Mutating a minibinder against the translation repressor RelE

The target is the translation repressor RelE from Candidatus Termititenax persephonae.

Target sequence: MPKSKPDTELLVQAQEDIRKIVNYLSEQSTLAADNFIQKVWHALDQLALFPESAPVSKNVRLSGEKYRTLVLVYNYLLFYKIHKQTVIVYRILNGKRNYGEFV

Starting minibinder: MKKKLLEEVFKFFFLLFKLHKNSKSKYSKEYQEASILAFRLLRKGSEKDTKEFIKLLEEFEKTGGSKESFKKVKKFLKKVL

Co-folded model of the target and the binder:
């Protein structure tokens, strides 16, 4: 049986989250935008190799729905699930807001 | 012009992510570098460089992210940045 890597998918909403964050950071600091983009790539690499590497969410509802949370940078959090060997990235949100309402 | 470049750079970024799904981590580093440089050009690029880069990104999308077209994009980014 050949081994396969888990697929990784960014939902449309996660893609829009990235667009908004990159645009916002670019207006504040070009270095911050570059660093965020770098951290997104590092996170995607990590999840491609180690999909269960990030902890299940500390939020009670999200934990019950089996969301996992990966810390990026500047308090941004990446929310994902593992479904049938696919890593699905749902959202990227600032951890200082009440993100349970938006995930 | 800048609005068009913005659209093309995000298309480039997400296409690289799709291509990465089937590649080794070595390609991920090249895609990461190219992505960062593309966003820098979006912010700092001259009108001349912006116009040329848009053409290169349109070719990259048209070929479905061929290795040849990626190499052209990467070479251009390193030349101008």
């Amino acid at each position: 049986m050949p081994k396969s890597k888990p697929d990784t998918e960014l939902l449309v909403q996660a893609q829009e989250d990235i667009r908004k964050i990159v645009n916002y950071l670019s207006e504040q600091s070009t270095l911050a935008a570059d660093n965020f983009i770098q951290k997104v790539w590092h996170a995607l690499d990590q999840l491609a190799l180690f999909p269960e590497s990030a902890p299940v969410s500390k939020n009670v509802r999200l934990s019950g729905e089996k969301y996992r949370t990966l810390v990026l940078v500047y308090n941004y959090l990446l929310f994902y699930k593992i479904h049938k060997q696919t890593v699905i990235v749902y959202r990227i949100l600032n951890g200082k807001r009440n993100y349970g309402e938006f995930v | 012009m800048k609005k068009k470049l913005l659209e093309e750079v995000f298309k480039f970024f997400f296409l690289l992510f799709k291509l990465h799904k089937n590649s080794k981590s070595k390609y991920s580093k090249e895609y990461q570098e190219a992505s960062i440089l593309a966003f820098r050009l979006l912010r700092k690029g001259s009108e001349k460089d912006t116009k040329e880069f848009i053409k290169l990104l349109e070719e990259f999308e048209k070929t479905g992210g061929s290795k040849e077209s990626f190499k052209k994009v990467k070479k251009f980014l390193k030349k101008v940045l």

All the structures and outcomes here are computed predictions, and none has been checked by experiment.

The starting design is our first parent sequence, and its L16, in helix 1, rests against the target's W41. What should we expect from L16->Y? Probably much weaker binding. The variant cannot be placed reliably on RelE, so there are no new contacts to read. Tyrosine may be too bulky or polar here, and L16 stays.

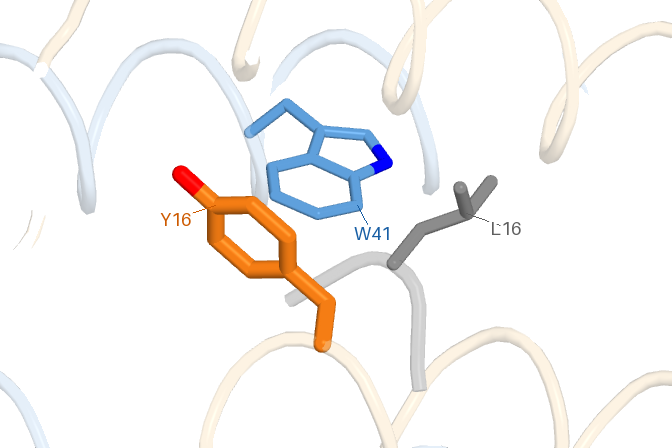
L16->Y beside target W41, with the old side chain in gray, the new one in orange and the target in blue. Each close-up shows one of several predicted models, with close polar atoms joined by dashes; a bond that most other predictions lack is treated as absent in the text.

The binder's F10, also in helix 1, lies against target R19 and V22. Can F10->L out-bind the parent sequence? No, the prediction is a tie. Leucine meets target Q15 instead, while the binder's F13 and F17 change partners, which may compensate for the lost ring. We keep F10.

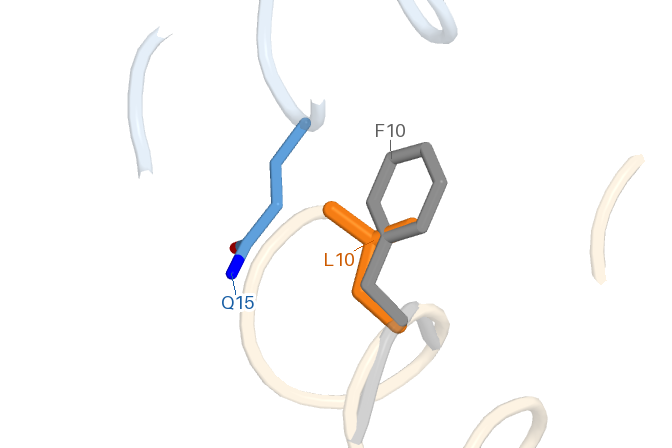
F10->L near target Q15, with the old binder laid onto the new pose.

In helix 2, the binder's Q32 touches target W41 and hydrogen bonds to H42. Does Q32->A gain or lose affinity? It gains predicted affinity and joins the parent sequence. Alanine gives up the hydrogen bond but still touches W41, suggesting that a compact side chain beside the tryptophan is worth more than that bond.

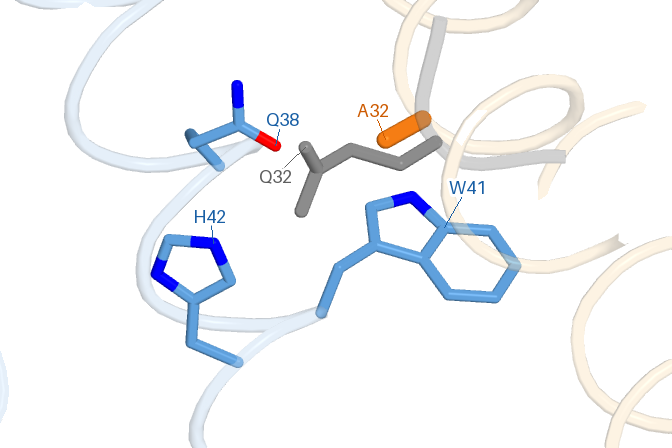
Q32->A with target Q38, W41 and H42.

Back in helix 1, the binder's F17 sits against target L10 and L44. What is the impact of F17->M on binding? Positive, most likely, and the mutation is carried forward. Methionine keeps both contacts and adds target W41, perhaps because a flexible chain follows this hydrophobic surface better than a rigid ring.

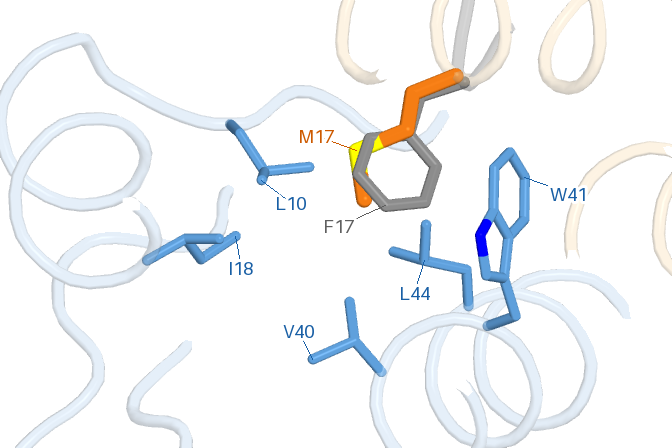
F17->M among target L10, I18, V40, W41 and L44.

The binder's F39, in helix 2, covers target V22 and I37. Does F39->Y weaken binding? Yes, predicted binding falls sharply, so F39 stays. Tyrosine retains both partners, reaches target S26 and hydrogen bonds to N23. These contacts do not explain the loss, though the hydroxyl may cost more to strip of water than its bond repays.

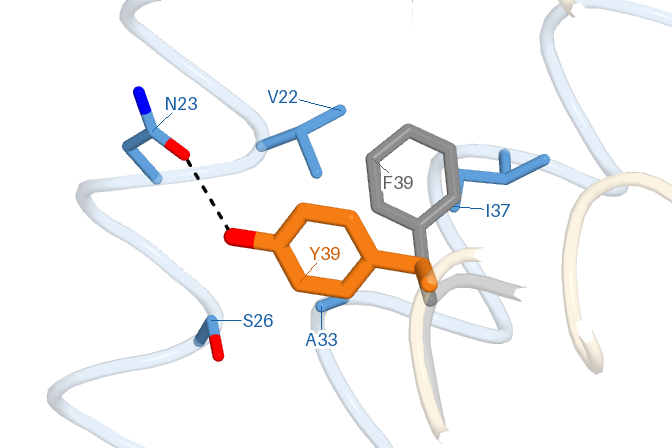
F39->Y with target V22, N23, S26, A33 and I37.

In helix 1, the binder's F13 leans on target I18 and W41. Would skipping F13->M mean missing a better binder? Yes, it is predicted to bind better, and it enters the parent sequence. Methionine only grazes target I18, I37 and W41, so the contacts offer no clear reason. Removing the ring may relieve crowding.

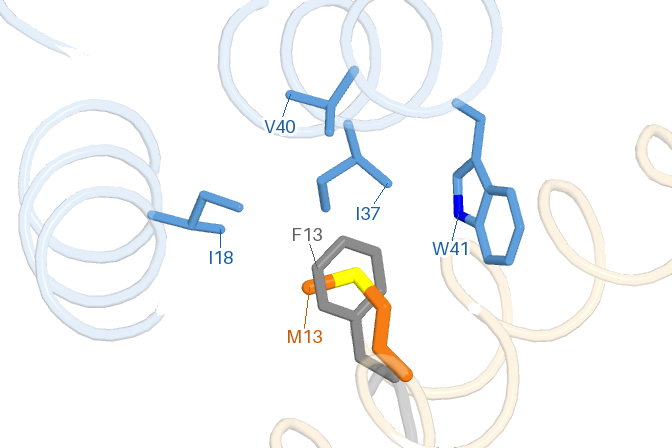
F13->M among target I18, I37, V40 and W41.

With M13 in place, the binder's F39 still contacts target V22 and I37. What is the expected outcome of F39->Y in this background? Probably much weaker binding again, and the mutation is discarded. Tyrosine now hydrogen bonds to both N23 and S26 of the target, a reminder that extra hydrogen bonds need not improve a design.

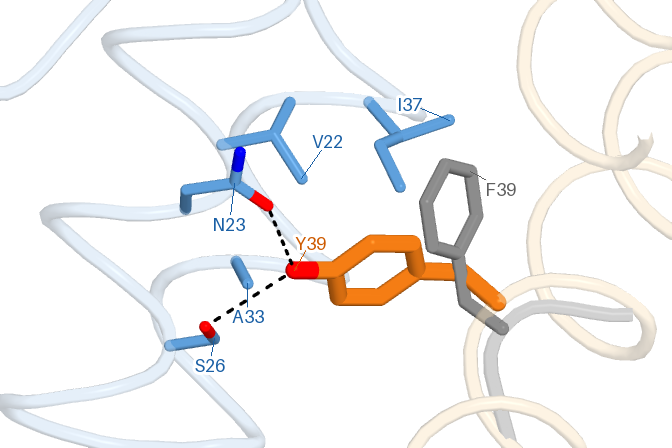
F39->Y in this trial, with target V22, N23, S26, A33 and I37.

Early in helix 1, the binder's L6 just brushes target N23. Can L6->E beat the parent sequence? No, their modelled binding is about equal. Glutamate forms a hydrogen bond to N23, which may merely replace bonds that both groups would make with water. L6 remains.

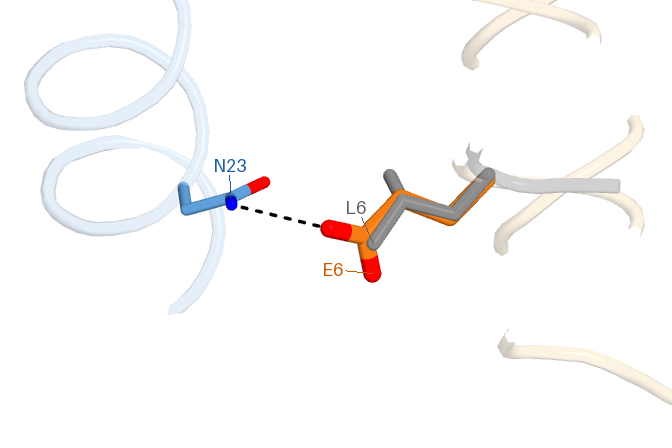
L6->E next to target N23.

The binder's K71, in helix 4, has no lasting contact with RelE. Does K71->E gain or lose affinity? Neither, as predicted affinity is conserved. Glutamate makes no steady contact either, so the charge reversal is probably too remote to matter. It is not adopted.

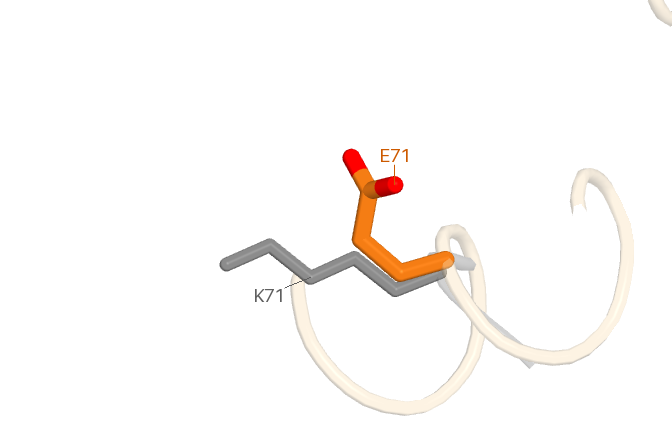
K71->E, with no target residue close enough to draw.

In helix 1, the binder's F14 nestles among target L10, Q15, I18 and R19. How does F14->T affect binding? Very negatively, most likely. Threonine has no stable hold on the target, the pose shifts, and the binder's F10 leaves target R19 and V22 for Q15 and I18. The large ring seems to anchor this helix, and it stays.

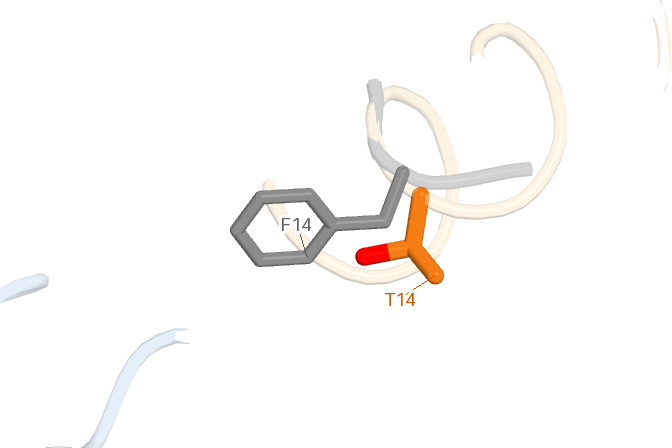
F14->T, with the old binder laid onto the new pose and no target residue close enough to draw.

The binder's S28, in helix 2, hydrogen bonds to target D45. Does S28->I weaken binding? No, predicted binding looks unaffected. Isoleucine rests against D45, which also loses its hydrogen bond from the binder's H20. New contacts, from binder M17 to target V40 and binder H20 to target L44, may make up the difference. We keep S28.

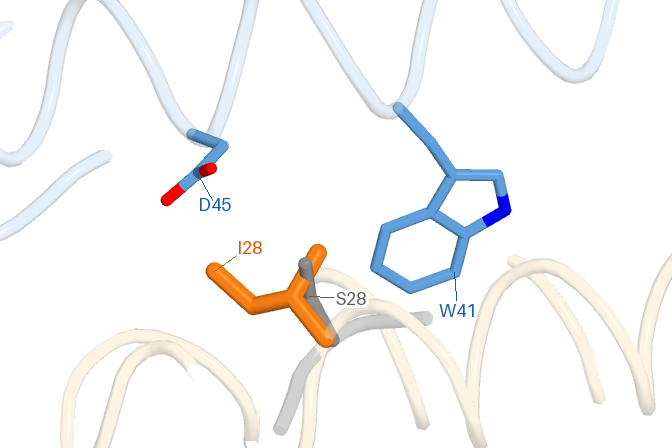
S28->I beside target W41 and D45.

This trial returns to the binder's F14 and its seat among target L10, Q15, I18 and R19. Would passing over F14->Y cost us a better binder? No, predicted binding declines steeply, so we can drop it. Tyrosine touches target E9 and L10 and hydrogen bonds to the L10 backbone, while the pose shifts and binder F10 again leaves target R19 and V22. As with threonine, a polar group seems a poor substitute for a wholly nonpolar anchor.

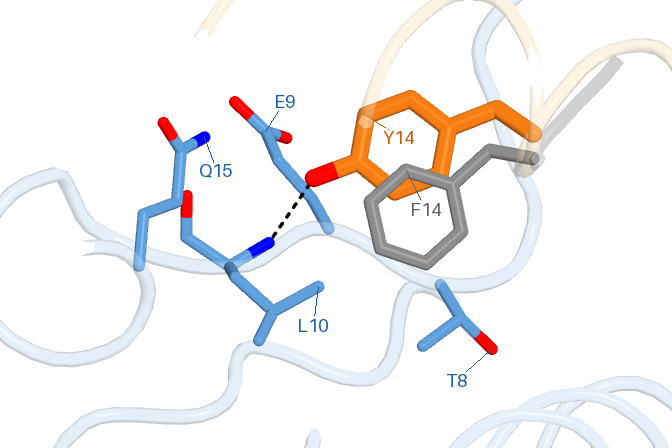
F14->Y with target T8, E9, L10 and Q15, the old binder laid onto the new pose.

In the loop between the first two helices, the binder's S25 makes only glancing contact with target D45. What should we expect from S25->P? Probably unchanged binding. Proline skims D45 just as lightly, and the loop appears to accept the stiffer residue without benefit. The parent sequence stands.

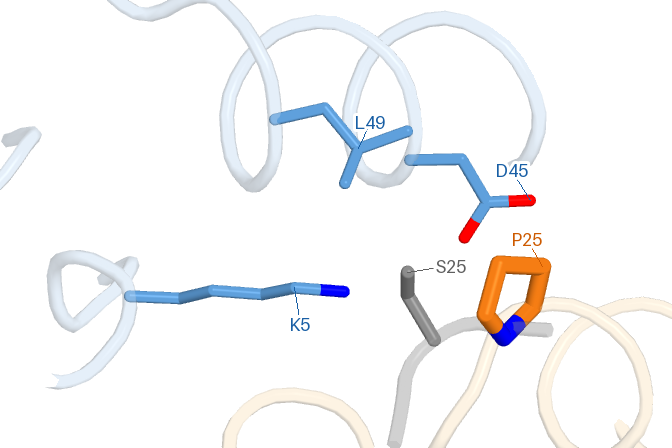
S25->P near target K5, D45 and L49.

At the end of helix 1, the binder's N22 has no consistent partner on RelE. Can N22->D out-bind the parent sequence? No, they are predicted to tie. Aspartate finds no partner either, which probably leaves its charge with little to do. N22 is retained.

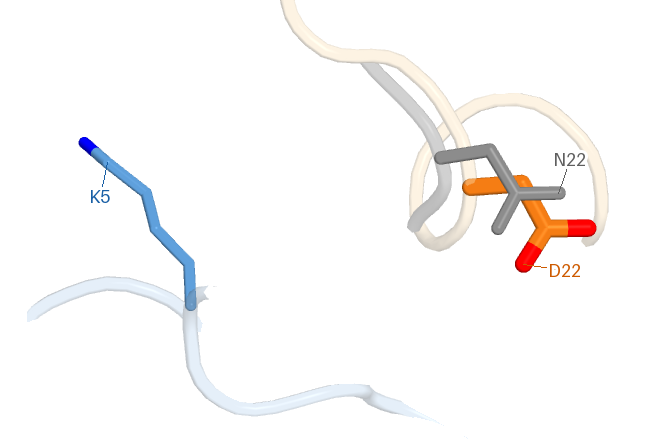
N22->D near target K5.

The binder's S28 still offers its hydrogen bond to target D45. Does S28->V gain or lose affinity? Neither, by prediction, so serine stays. Like isoleucine, valine lies against D45, and the hydrogen bonds from binder positions 20 and 28 disappear. Both trials suggest that these bonds are replaceable.

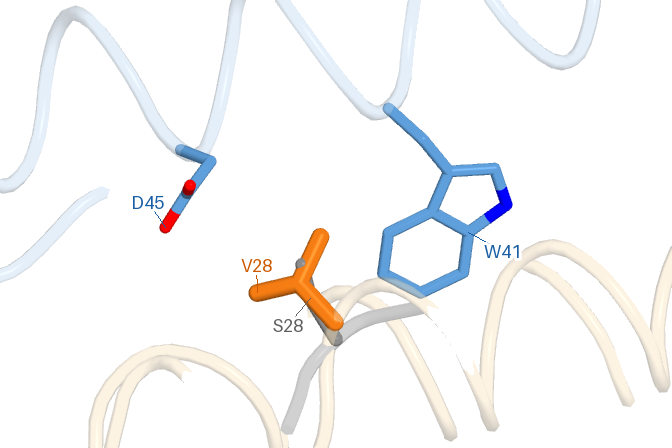
S28->V beside target W41 and D45.

The binder's F39 spans target V22 and I37. What is the impact of F39->L on binding? Negative, most likely, and F39 is kept. Leucine holds on to V22 but loses I37, although binder M13 now meets that residue. Taken with the tyrosine trials, this suggests that the site needs the reach of a ring without a hydroxyl.

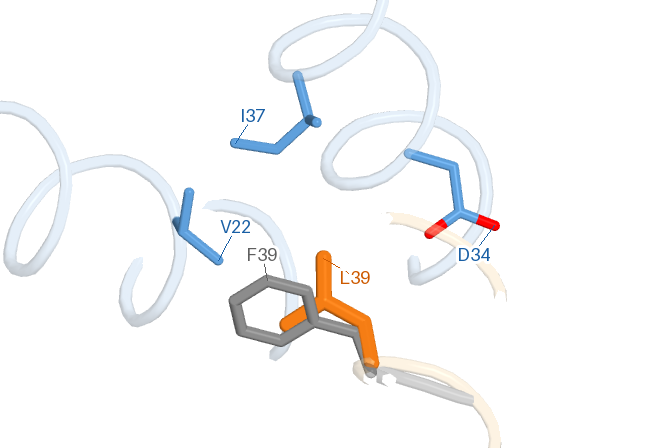
F39->L with target V22, D34 and I37.

The binder's M17 lies across target L10, W41 and L44. Does M17->E weaken binding? Yes, the predicted loss is large, and M17 remains. No trustworthy pose emerges for the variant. Phenylalanine and methionine both sit on this hydrophobic patch, so the likely problem is the cost of burying a charge there.

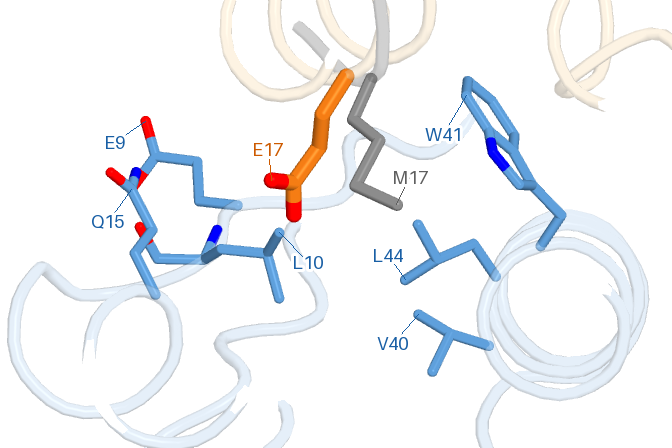
M17->E laid onto the earlier design's pose, with target E9, L10, Q15, V40, W41 and L44.

The binder's A32 sits against target W41. Would leaving out A32->L mean missing a better binder? No, predicted binding declines, so alanine stays. Leucine keeps W41 and adds target Q38, but the binder's S35 loses its hydrogen bond to W41. With glutamine and leucine both trailing alanine, space here is probably tight.

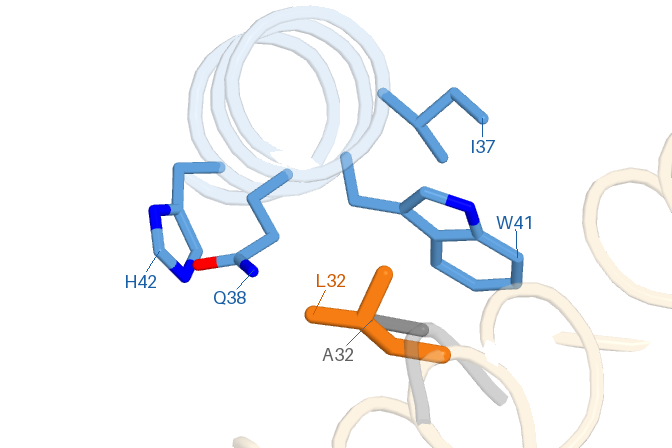
A32->L among target I37, Q38, W41 and H42.

Next door in helix 2, the binder's Y31 also touches target W41. What is the expected outcome of Y31->S? Probably unchanged binding. Serine still contacts W41, and binder M17 picks up target V40, so the ring appears dispensable. The mutation is not carried forward.

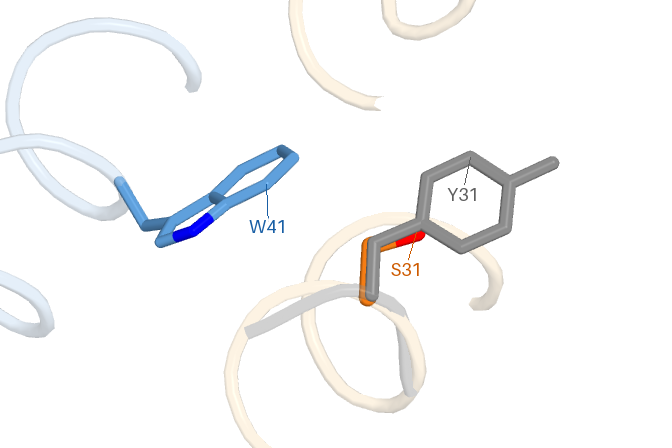
Y31->S beside target W41.

The best design overall carries F13->M, F17->M and Q32->A. It is predicted to bind far better than the starting design, and its interface is modelled with confidence.

Final minibinder: MKKKLLEEVFKFMFLLMKLHKNSKSKYSKEYAEASILAFRLLRKGSEKDTKEFIKLLEEFEKTGGSKESFKKVKKFLKKVL

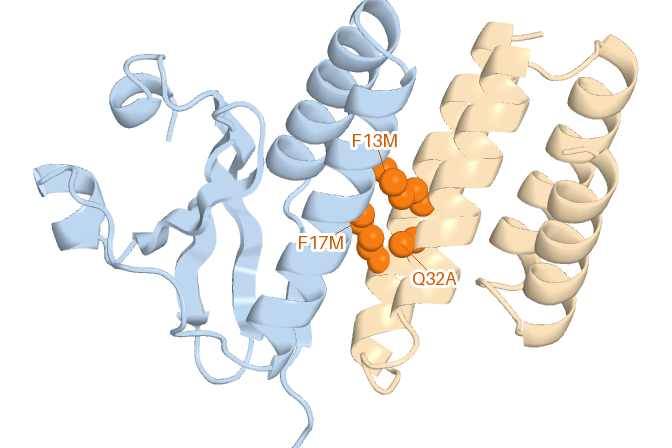
The final complex, with RelE in pale blue, the binder in pale orange and the side chains that differ from the start as orange spheres.

The predictions favor a binder whose first two helices present a well-fitted nonpolar face to RelE. Two phenylalanines stand out: binder F14 against target L10, Q15, I18 and R19, and binder F39 against target V22 and I37. At both, phenylalanine beats tyrosine as well as the smaller residue tried.

Around target W41, the predictions favor modest size and flexibility: methionine over phenylalanine at binder positions 13 and 17, leucine over tyrosine at 16, and alanine over glutamine or leucine at 32. The final model also has a hydrogen bond from binder S35 to W41, and salt bridges from binder K21 to target E9 and from binder R40 and R43 to target D34, but no trial mutates those residues to test their worth.

Binder positions 6, 10, 22, 25, 28, 31 and 71 accept the mutations tried with little predicted effect. What the predictions advise against is a charge at 17, extra bulk at 16 or 32, and shrinking the ring or adding a hydroxyl at 14 or 39, even when that hydroxyl finds a hydrogen bond.